The binder covers a largely helical surface of region 4 of sigma-70 from Nonomuraea. A nonpolar patch of leucine, methionine, valine and alanine side chains forms the middle of this surface. Arginines and acidic residues border it, and a more polar stretch extends toward the N-terminus.

Target sequence: MTENTNTGGMSKLISADVNLHAMRRLYEEVTLALQTMPDLQQAFVRATRLADDLREMADGAALTRAKVAARIHDAEGLSLAVLATKLGVSKARADQLLKAARGG

The starting design is a helical minibinder of 74 residues: NRFVKFMSLVVDLVEGMPLAFLERVKALFEDIINELSDLIEAAEEDGDEENEEEFREVREQLRELLARLERLMQ

The predicted pose of the binder on its target:
């Protein structure tokens, strides 16, 4: 969605780039601080929490990716093969995405 | 919102860290809030009510997190 008359799509793309850049910057600052903490046991506990929460966020992003694939599939009435080609994945992978999106 | 969840985690994880570090984190929060204000203005000009409402909600949540961060700096 990048047409000149589609203002909503451009705003979302800019916001997504800003969000990811800010998250990377903050992640870098937090990890530096944890690596320099004198209380090593607390540093490990906090680093463990960071790792766990980031894994949960990555799992959520993977689910979102699957749901977008399902929306493309349904909105455009695509065969599984055409969907796979459009998404740049194998047919098996496209099927896995659709199953994940629909509650597996 | 996953972005707000990450920002909340940052505030939790930096508790008790040196003031110079907290000041750098605060500056990043402020930069993000300023960019959201620009995005809100652009959404208003475009009549994009859905994104405008979403950006305003995120900005309010980040301002609350910034207030929490500022209390850690006192």
């Amino acid at each position: 969605m990048t047409e000149n008359t589609n203002t909503g799509g451009m705003s979302k793309l800019i916001s997504a780039d800003v969000n990811l850049h800010a998250m990377r910057r903050l992640y870098e600052e937090v990890t530096l601080a944890l690596q320099t903490m004198p209380d090593l046991q607390q540093a490990f506990v906090r680093a463990t929490r960071l790792a766990d929460d980031l894994r949960e966020m990555a799992d959520g992003a993977a689910l979102t990716r699957a749901k977008v694939a399902a929306r493309i599939h349904d909105a455009e009435g695509l065969s599984l093969a055409v969907l796979a080609t459009k998404l740049g994945v194998s047919k098996a992978r496209a099927d896995q995405l659709l199953k994940a999106a629909r509650g597996g | 919102n996953r972005f707000v969840k990450f920002m909340s985690l940052v505030v939790d994880l930096v508790e008790g860290m040196p003031l110079a570090f907290l000041e750098r984190v605060k500056a990043l929060f402020e930069d993000i809030i300023n960019e959201l204000s620009d995005l809100i203005e652009a959404a208003e000009e475009d009549g994009d009510e859905e994104n405008e409402e979403e950006f305003r909600e995120v900005r309010e949540q980040l301002r609350e997190l910034l207030a929490r961060l500022e209390r850690l700096m006192q």

All structures here are modelled, and each effect reflects a computed assessment of the interface rather than a measurement. Each mutant is made from, and compared with, the best design so far, called the incumbent.

## Mutant 1: V14W

Val14, in the binder's first helix, only grazes target Val30 and Arg46. With tryptophan in its place, the mutant is predicted to bind far worse. No reliable binding mode emerges, so the cause is uncertain, but the indole ring may be too large for the available space. Valine stays.

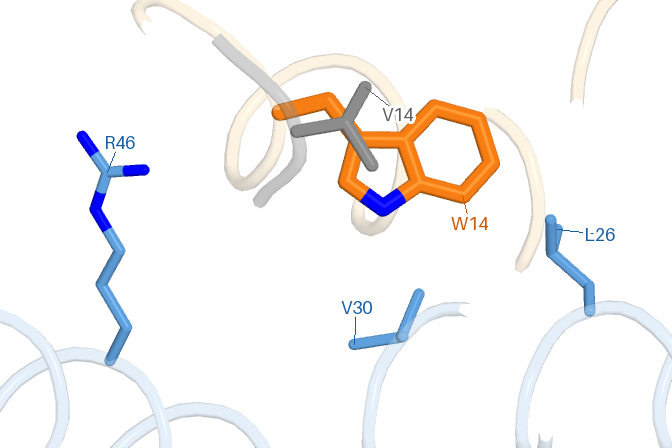
V14W beside target Leu26, Val30 and Arg46, with the old side chain in gray, the new one in orange and target residues in blue. Here and below, any dashes link polar atoms that lie close in one sampled model; some don't hold up in repeat predictions, and the text doesn't count them.

## Mutant 2: L9F+L39F

Binder Leu9, in helix 1, rests against target Arg49 and Asp53, while Leu39, in helix 2, meets target Ile14 and Ser15. Changing both to phenylalanine gives worse predicted binding, and the pair is dropped. The new contacts cannot be assigned with confidence. A rigid ring may fit less well than leucine at either site or at both.

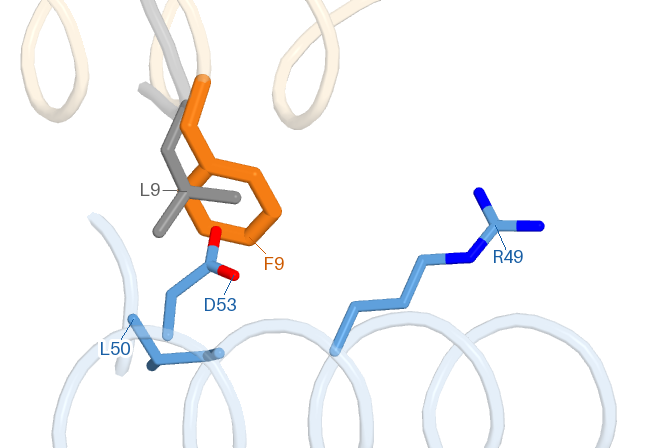
L9F with target Arg49, Leu50 and Asp53.

## Mutant 3: D46E

This substitution lengthens binder Asp46, a helix 2 residue that touches target Thr7, without altering its charge. Predicted binding is essentially unchanged, and the incumbent stands. Glutamate makes no consistent contact with the target, which suggests that the contact with Thr7 contributes little.

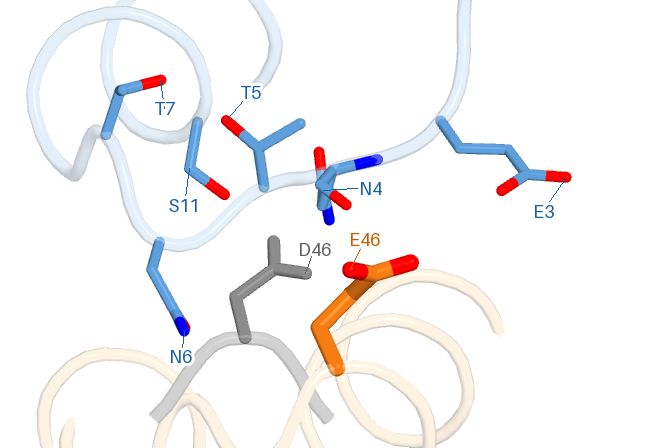
D46E with target Glu3, Asn4, Thr5, Asn6, Thr7 and Ser11.

## Mutant 4: F21L

Leucine replaces Phe21, which lies in binder helix 2 against target Ala33. The mutant is predicted to bind about as well as the incumbent and is not retained. Leu21 reaches both Glu29 and Ala33 on the target, while binder Phe3 loses its contact with target Ala22. An aromatic ring appears dispensable at position 21.

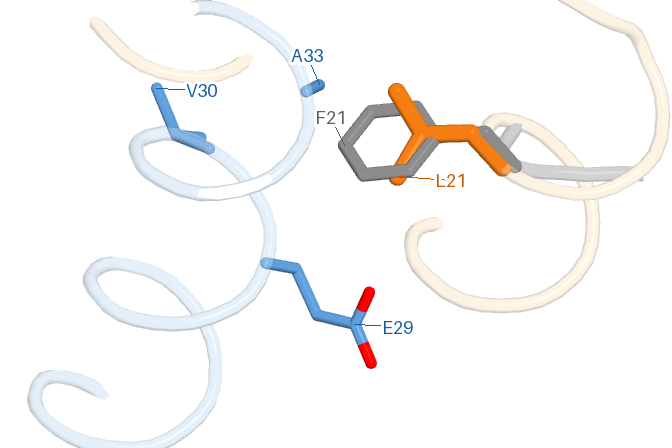
F21L with target Glu29, Val30 and Ala33.

## Mutant 5: L13K+F55I

Binder Leu13, in helix 1, sits among target Val30, Arg46 and Leu50, and its backbone forms a hydrogen bond with that arginine. Phe55, in binder helix 3, covers target Ser15. The double mutant is predicted to bind much worse and is set aside. Its placement on the target is uncertain. Lysine would bring a positive charge next to nonpolar side chains and an arginine, a plausible penalty, although F55I may also contribute.

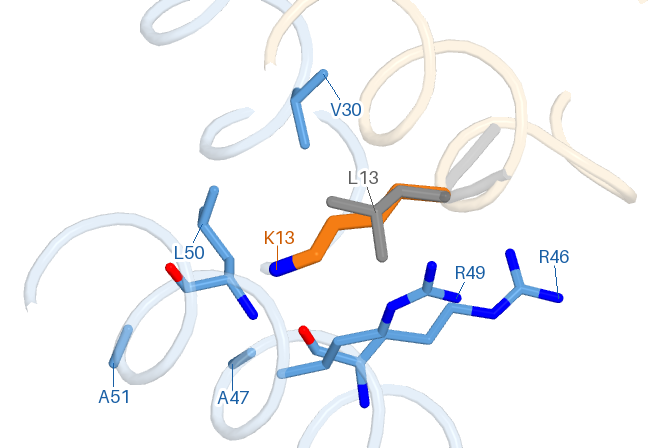
L13K, superimposed on the earlier design's pose, with target Val30, Arg46, Ala47, Arg49, Leu50 and Ala51.

## Mutant 6: F29R

Phe29 of binder helix 2 contacts target Leu26, in the middle of the nonpolar patch. Arginine here makes predicted binding far worse, so phenylalanine remains. There is no dependable model of the complex. Because binder Phe6, Met7, Val10 and Leu28 also gather around target Leu26, the likely cost is burying a charge in a hydrophobic cluster.

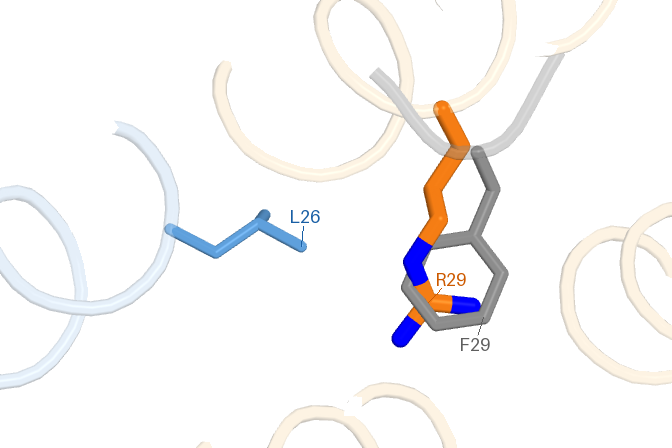
F29R with target Leu26.

## Mutant 7: V14D

Aspartate replaces binder Val14, at the fringe of target Val30 and Arg46. This mutant is predicted to bind far worse and is discarded. It finds no well-defined position on the target, despite the nearby arginine. Since tryptophan is also poorly tolerated, the site probably needs a compact nonpolar residue, perhaps for the binder's own packing. Its slight target contacts do not explain losses this large.

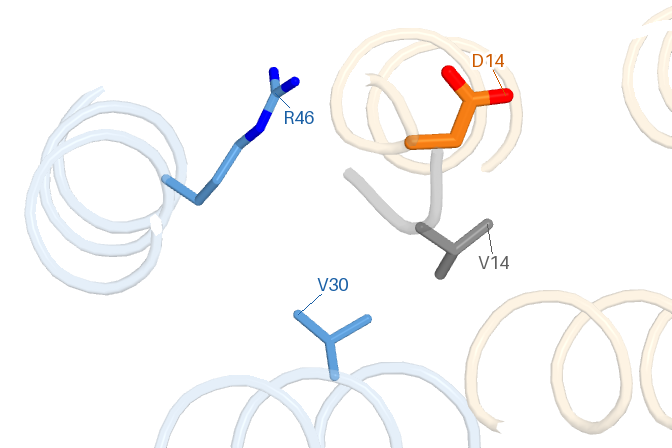
V14D with target Val30 and Arg46.

## Mutant 8: M17Y

Met17, in the loop between the binder's first two helices, lies against target Ala33, Leu34 and Met37. The tyrosine mutant is predicted to bind much worse, and methionine is kept. The new contacts are unresolved. A flexible methionine can presumably follow this nonpolar surface in a way that a rigid ring with a polar tip cannot.

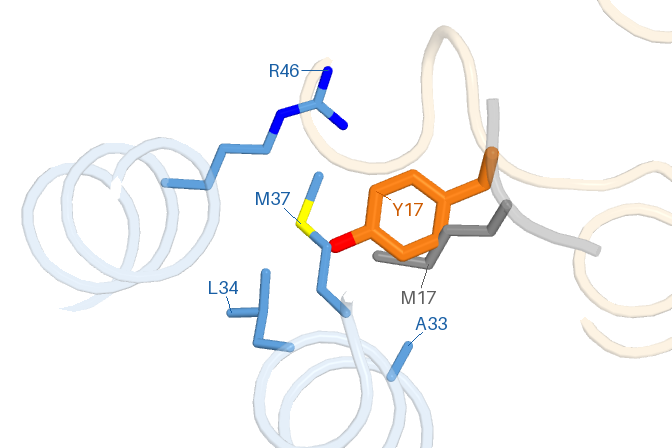
M17Y with target Ala33, Leu34, Met37 and Arg46.

## Mutant 9: L13Y+F21Y

Tyrosine replaces both binder Leu13, which contacts target Val30, Arg46 and Leu50, and binder Phe21, which contacts target Ala33. Predicted binding is far worse, and neither substitution is carried forward. No trustworthy complex is obtained. Crowding at the enclosed position 13 is a reasonable explanation, but as with L13K, a second substitution prevents firm attribution.

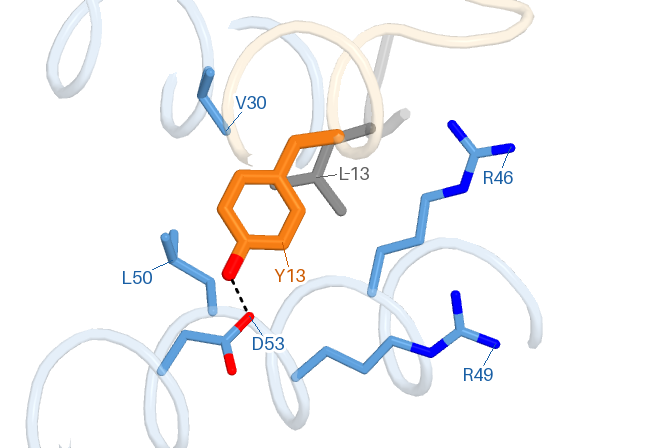
L13Y with target Val30, Arg46, Arg49, Leu50 and Asp53.

## Mutant 10: F21T

Here binder Phe21, against target Ala33, becomes a small, polar threonine. The mutant is predicted to bind better and becomes the incumbent. Thr21 only brushes target Glu29 and Ala33. Elsewhere, packing loosens between binder Leu39 and target Ser15, and between binder Asn51 and target Lys12. These contacts do not account for the gain. Given that leucine makes no difference, the site may favor a still smaller or more polar side chain.

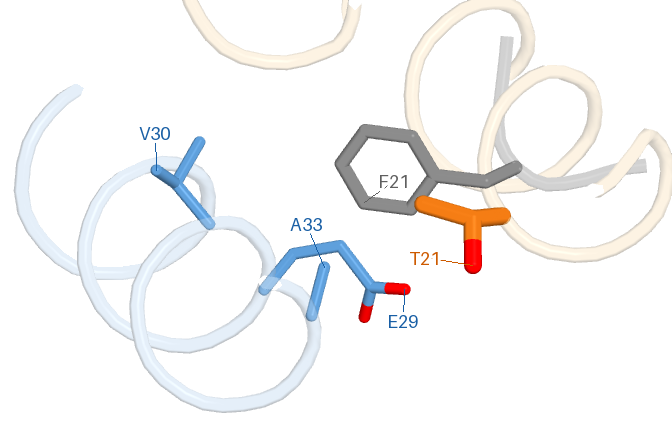
F21T with target Glu29, Val30 and Ala33.

## Mutant 11: V10I

Binder Val10, in helix 1, touches target Leu26 and Val30, and isoleucine enlarges it by one carbon. The prediction shows no appreciable change in binding, so valine stays. Ile10 keeps the same partners, and binder Asp46 picks up a distant contact with target Thr7. The site seems to accommodate the extra carbon without benefiting from it.

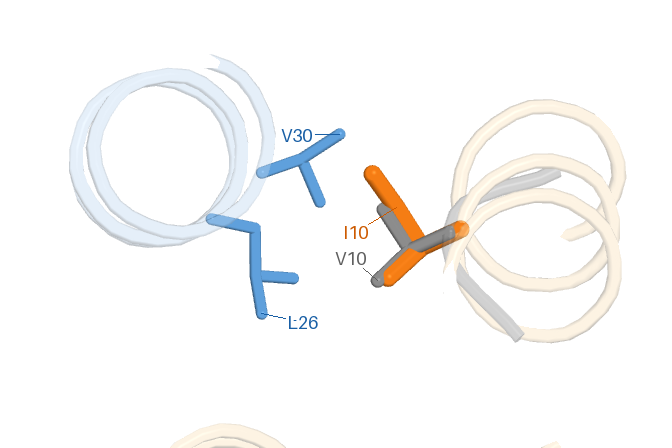
V10I with target Leu26 and Val30.

## Mutant 12: M17Y+E50L

This mutant alters binder Met17, which contacts target Ala33, Leu34 and Met37, together with Glu50 of binder helix 3, which touches target Thr7. It is predicted to bind far worse and is dropped. The model cannot place it reliably. M17Y alone causes a large loss in the starting design and probably suffices here, leaving the effect of E50L unknown.

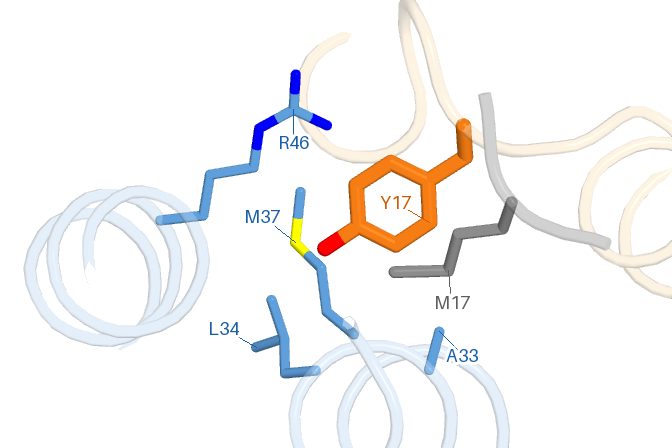
M17Y, from the double mutant, with target Ala33, Leu34, Met37 and Arg46.

## Mutant 13: N51A

In the incumbent, Asn51 of binder helix 3 rests on target Ser11. Trimming it to alanine leaves predicted binding about the same, and the incumbent holds. Ala51 has no persistent target contact, while binder Asp46 gains one with target Thr7. The amide apparently adds little at this polar end of the interface.

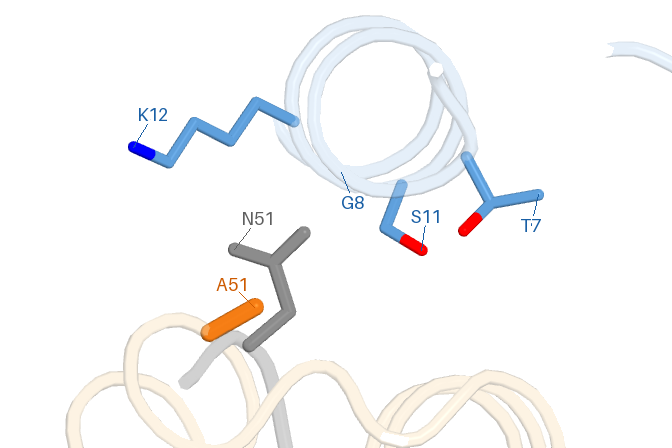
N51A with target Thr7, Gly8, Ser11 and Lys12.

## Mutant 14: F6V+L39Q

Phe6, in binder helix 1, nestles among target Met23, Leu26, Tyr27 and Met57, whereas binder Leu39 now only skims target Ile14 and Ser15. With valine and glutamine in their places, the design is predicted to bind much worse and is rejected. Its binding mode is undefined. Removing the well-surrounded ring seems the likelier cause, since valine would fill much less of the site, but neither substitution is tested alone.

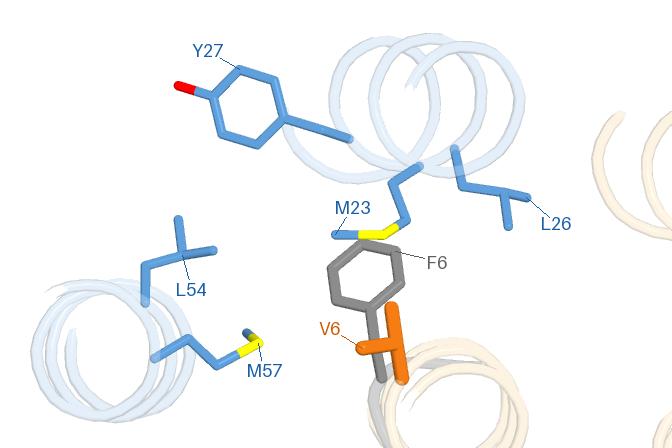
F6V with target Met23, Leu26, Tyr27, Leu54 and Met57.

## Mutant 15: N51S

Serine shortens binder Asn51, next to target Ser11, while keeping it polar. Binding is predicted to be comparable to the incumbent's, and asparagine remains. Ser51 makes only glancing contact with target Lys12. Together with the alanine mutant, this suggests that the interface depends little on this side chain.

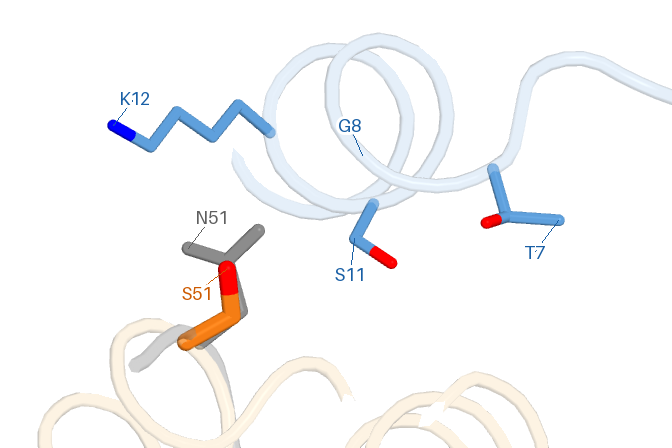
N51S with target Thr7, Gly8, Ser11 and Lys12.

## Mutant 16: I32P

Proline replaces Ile32, which sits within binder helix 2 and contacts target Ala22. The mutant is predicted to bind far better, and I32P joins F21T in the incumbent. Pro32 touches both Val18 and Ala22 of the target. Contacts also shift along the helix: binder Val25 meets target Leu26, binder Glu35 meets target Ser15, and binder Leu39 meets target Ser11, while binder Phe29 leaves target Leu26.

Proline lacks a backbone amide hydrogen and usually bends or destabilizes a helix. Here a bend may let helix 2 follow the target more closely, which would fit the spread of the changes.

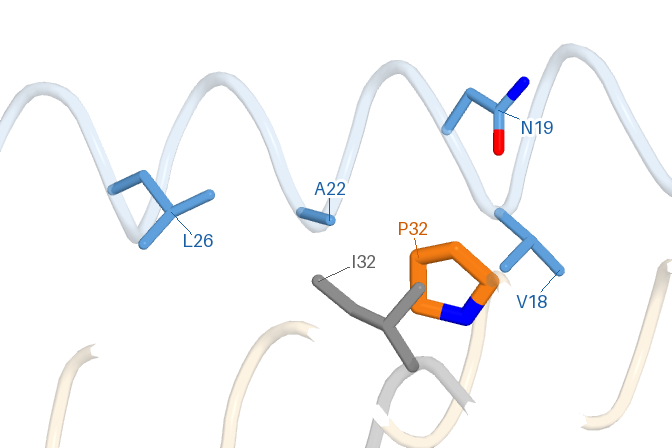
I32P with target Val18, Asn19, Ala22 and Leu26.

## Mutant 17: E15D+L36Y

Binder Glu15, in the loop after helix 1, hydrogen bonds through its backbone to target Arg46. Leu36, in binder helix 2, has no regular partner on the target. The double mutant is predicted to bind better, and both substitutions enter the incumbent.

Asp15 preserves the backbone bond, while Tyr36 lies against target Val18 and hydrogen bonds to target Asn19. Binder Asp31 gains a salt bridge with target Arg25, and binder Leu9 and Phe29 gain contacts with target Leu50 and Leu26, respectively. In exchange, binder Pro32, Glu35 and Leu39 lose their respective contacts with target Val18, Ser15 and Ser11. Tyrosine plausibly suits a site where nonpolar and polar residues adjoin, but the gain belongs to the pair.

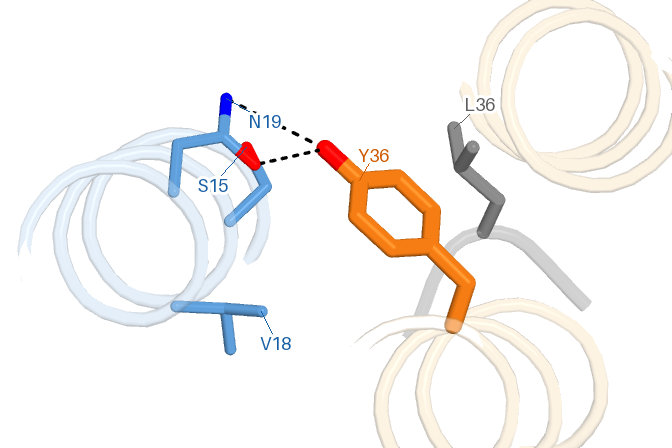
L36Y with target Ser15, Val18 and Asn19.

## Mutant 18: D12E+Y36N

Binder Asp12, in helix 1, lies against target Arg49 and forms a salt bridge with it, while binder Tyr36 engages target Val18 and Asn19. Substituting glutamate and asparagine gives worse predicted binding, so the incumbent is retained.

Glu12 keeps the salt bridge without the close packing, and Asn36 makes no lasting target contact. The bridge from binder Asp31 to target Arg25 disappears, as do the contacts of binder Phe29 and Leu39 with target Leu26 and Ile14. Binder Pro32 and Leu39 return to target Val18 and Ser11. This partial reversal of the preceding rearrangement is consistent with a useful role for tyrosine, although D12E may share in the loss.

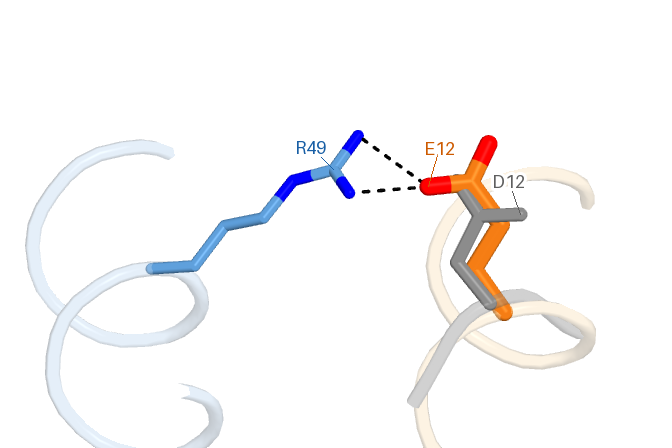
D12E with target Arg49.

## The best design

The highest-ranked design carries E15D+F21T+I32P+L36Y. It is predicted to bind far better than the starting design, and its interface is modelled with confidence.

Its sequence is: NRFVKFMSLVVDLVDGMPLATLERVKALFEDPINEYSDLIEAAEEDGDEENEEEFREVREQLRELLARLERLMQ

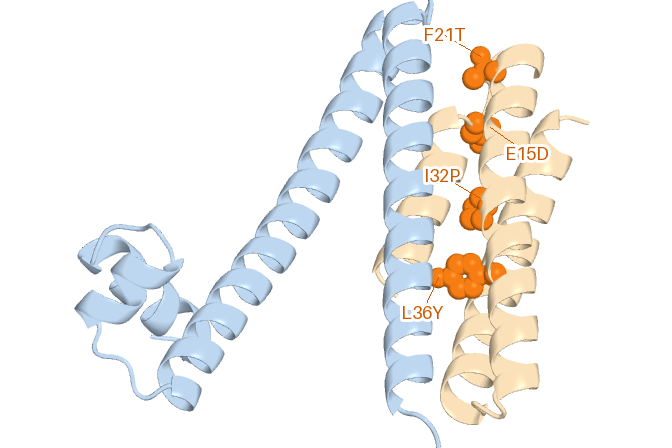
The whole final complex, with the target in pale blue, the binder in pale orange and the side chains that differ from the start as orange spheres.

## What the target favors

The predictions favor a closely fitted nonpolar core. Binder Phe6 lies among target Met23, Tyr27, Leu54 and Met57, while binder Met7, Val10, Leu28 and Phe29 surround target Leu26. Binder Leu13 covers target Val30 and Leu50, and the flexible Met17 spans target Ala33, Leu34 and Met37. Valine or isoleucine serves at binder position 10, and valine is preferred to tryptophan or aspartate at 14.

Around this core, the modelled interface pairs opposite charges: binder Asp12, Arg24, Asp31 and Glu54 meet target Arg49, Glu29, Arg25 and Lys12, respectively, though none of these bridges is tested alone. In binder helix 2, the predictions favor a small, polar threonine at 21, proline at 32, and tyrosine at 36, the last in combination with aspartate at loop position 15. Binder positions 46 and 51 are indifferent to the substitutions tried.

The clearest things to avoid in the binder are charge or bulk at 14, tyrosine at 17 and arginine at 29. Less directly, the double mutants argue against lysine or tyrosine at 13, shrinking the aromatic residues at 6 or 36, and placing phenylalanine at both 9 and 39.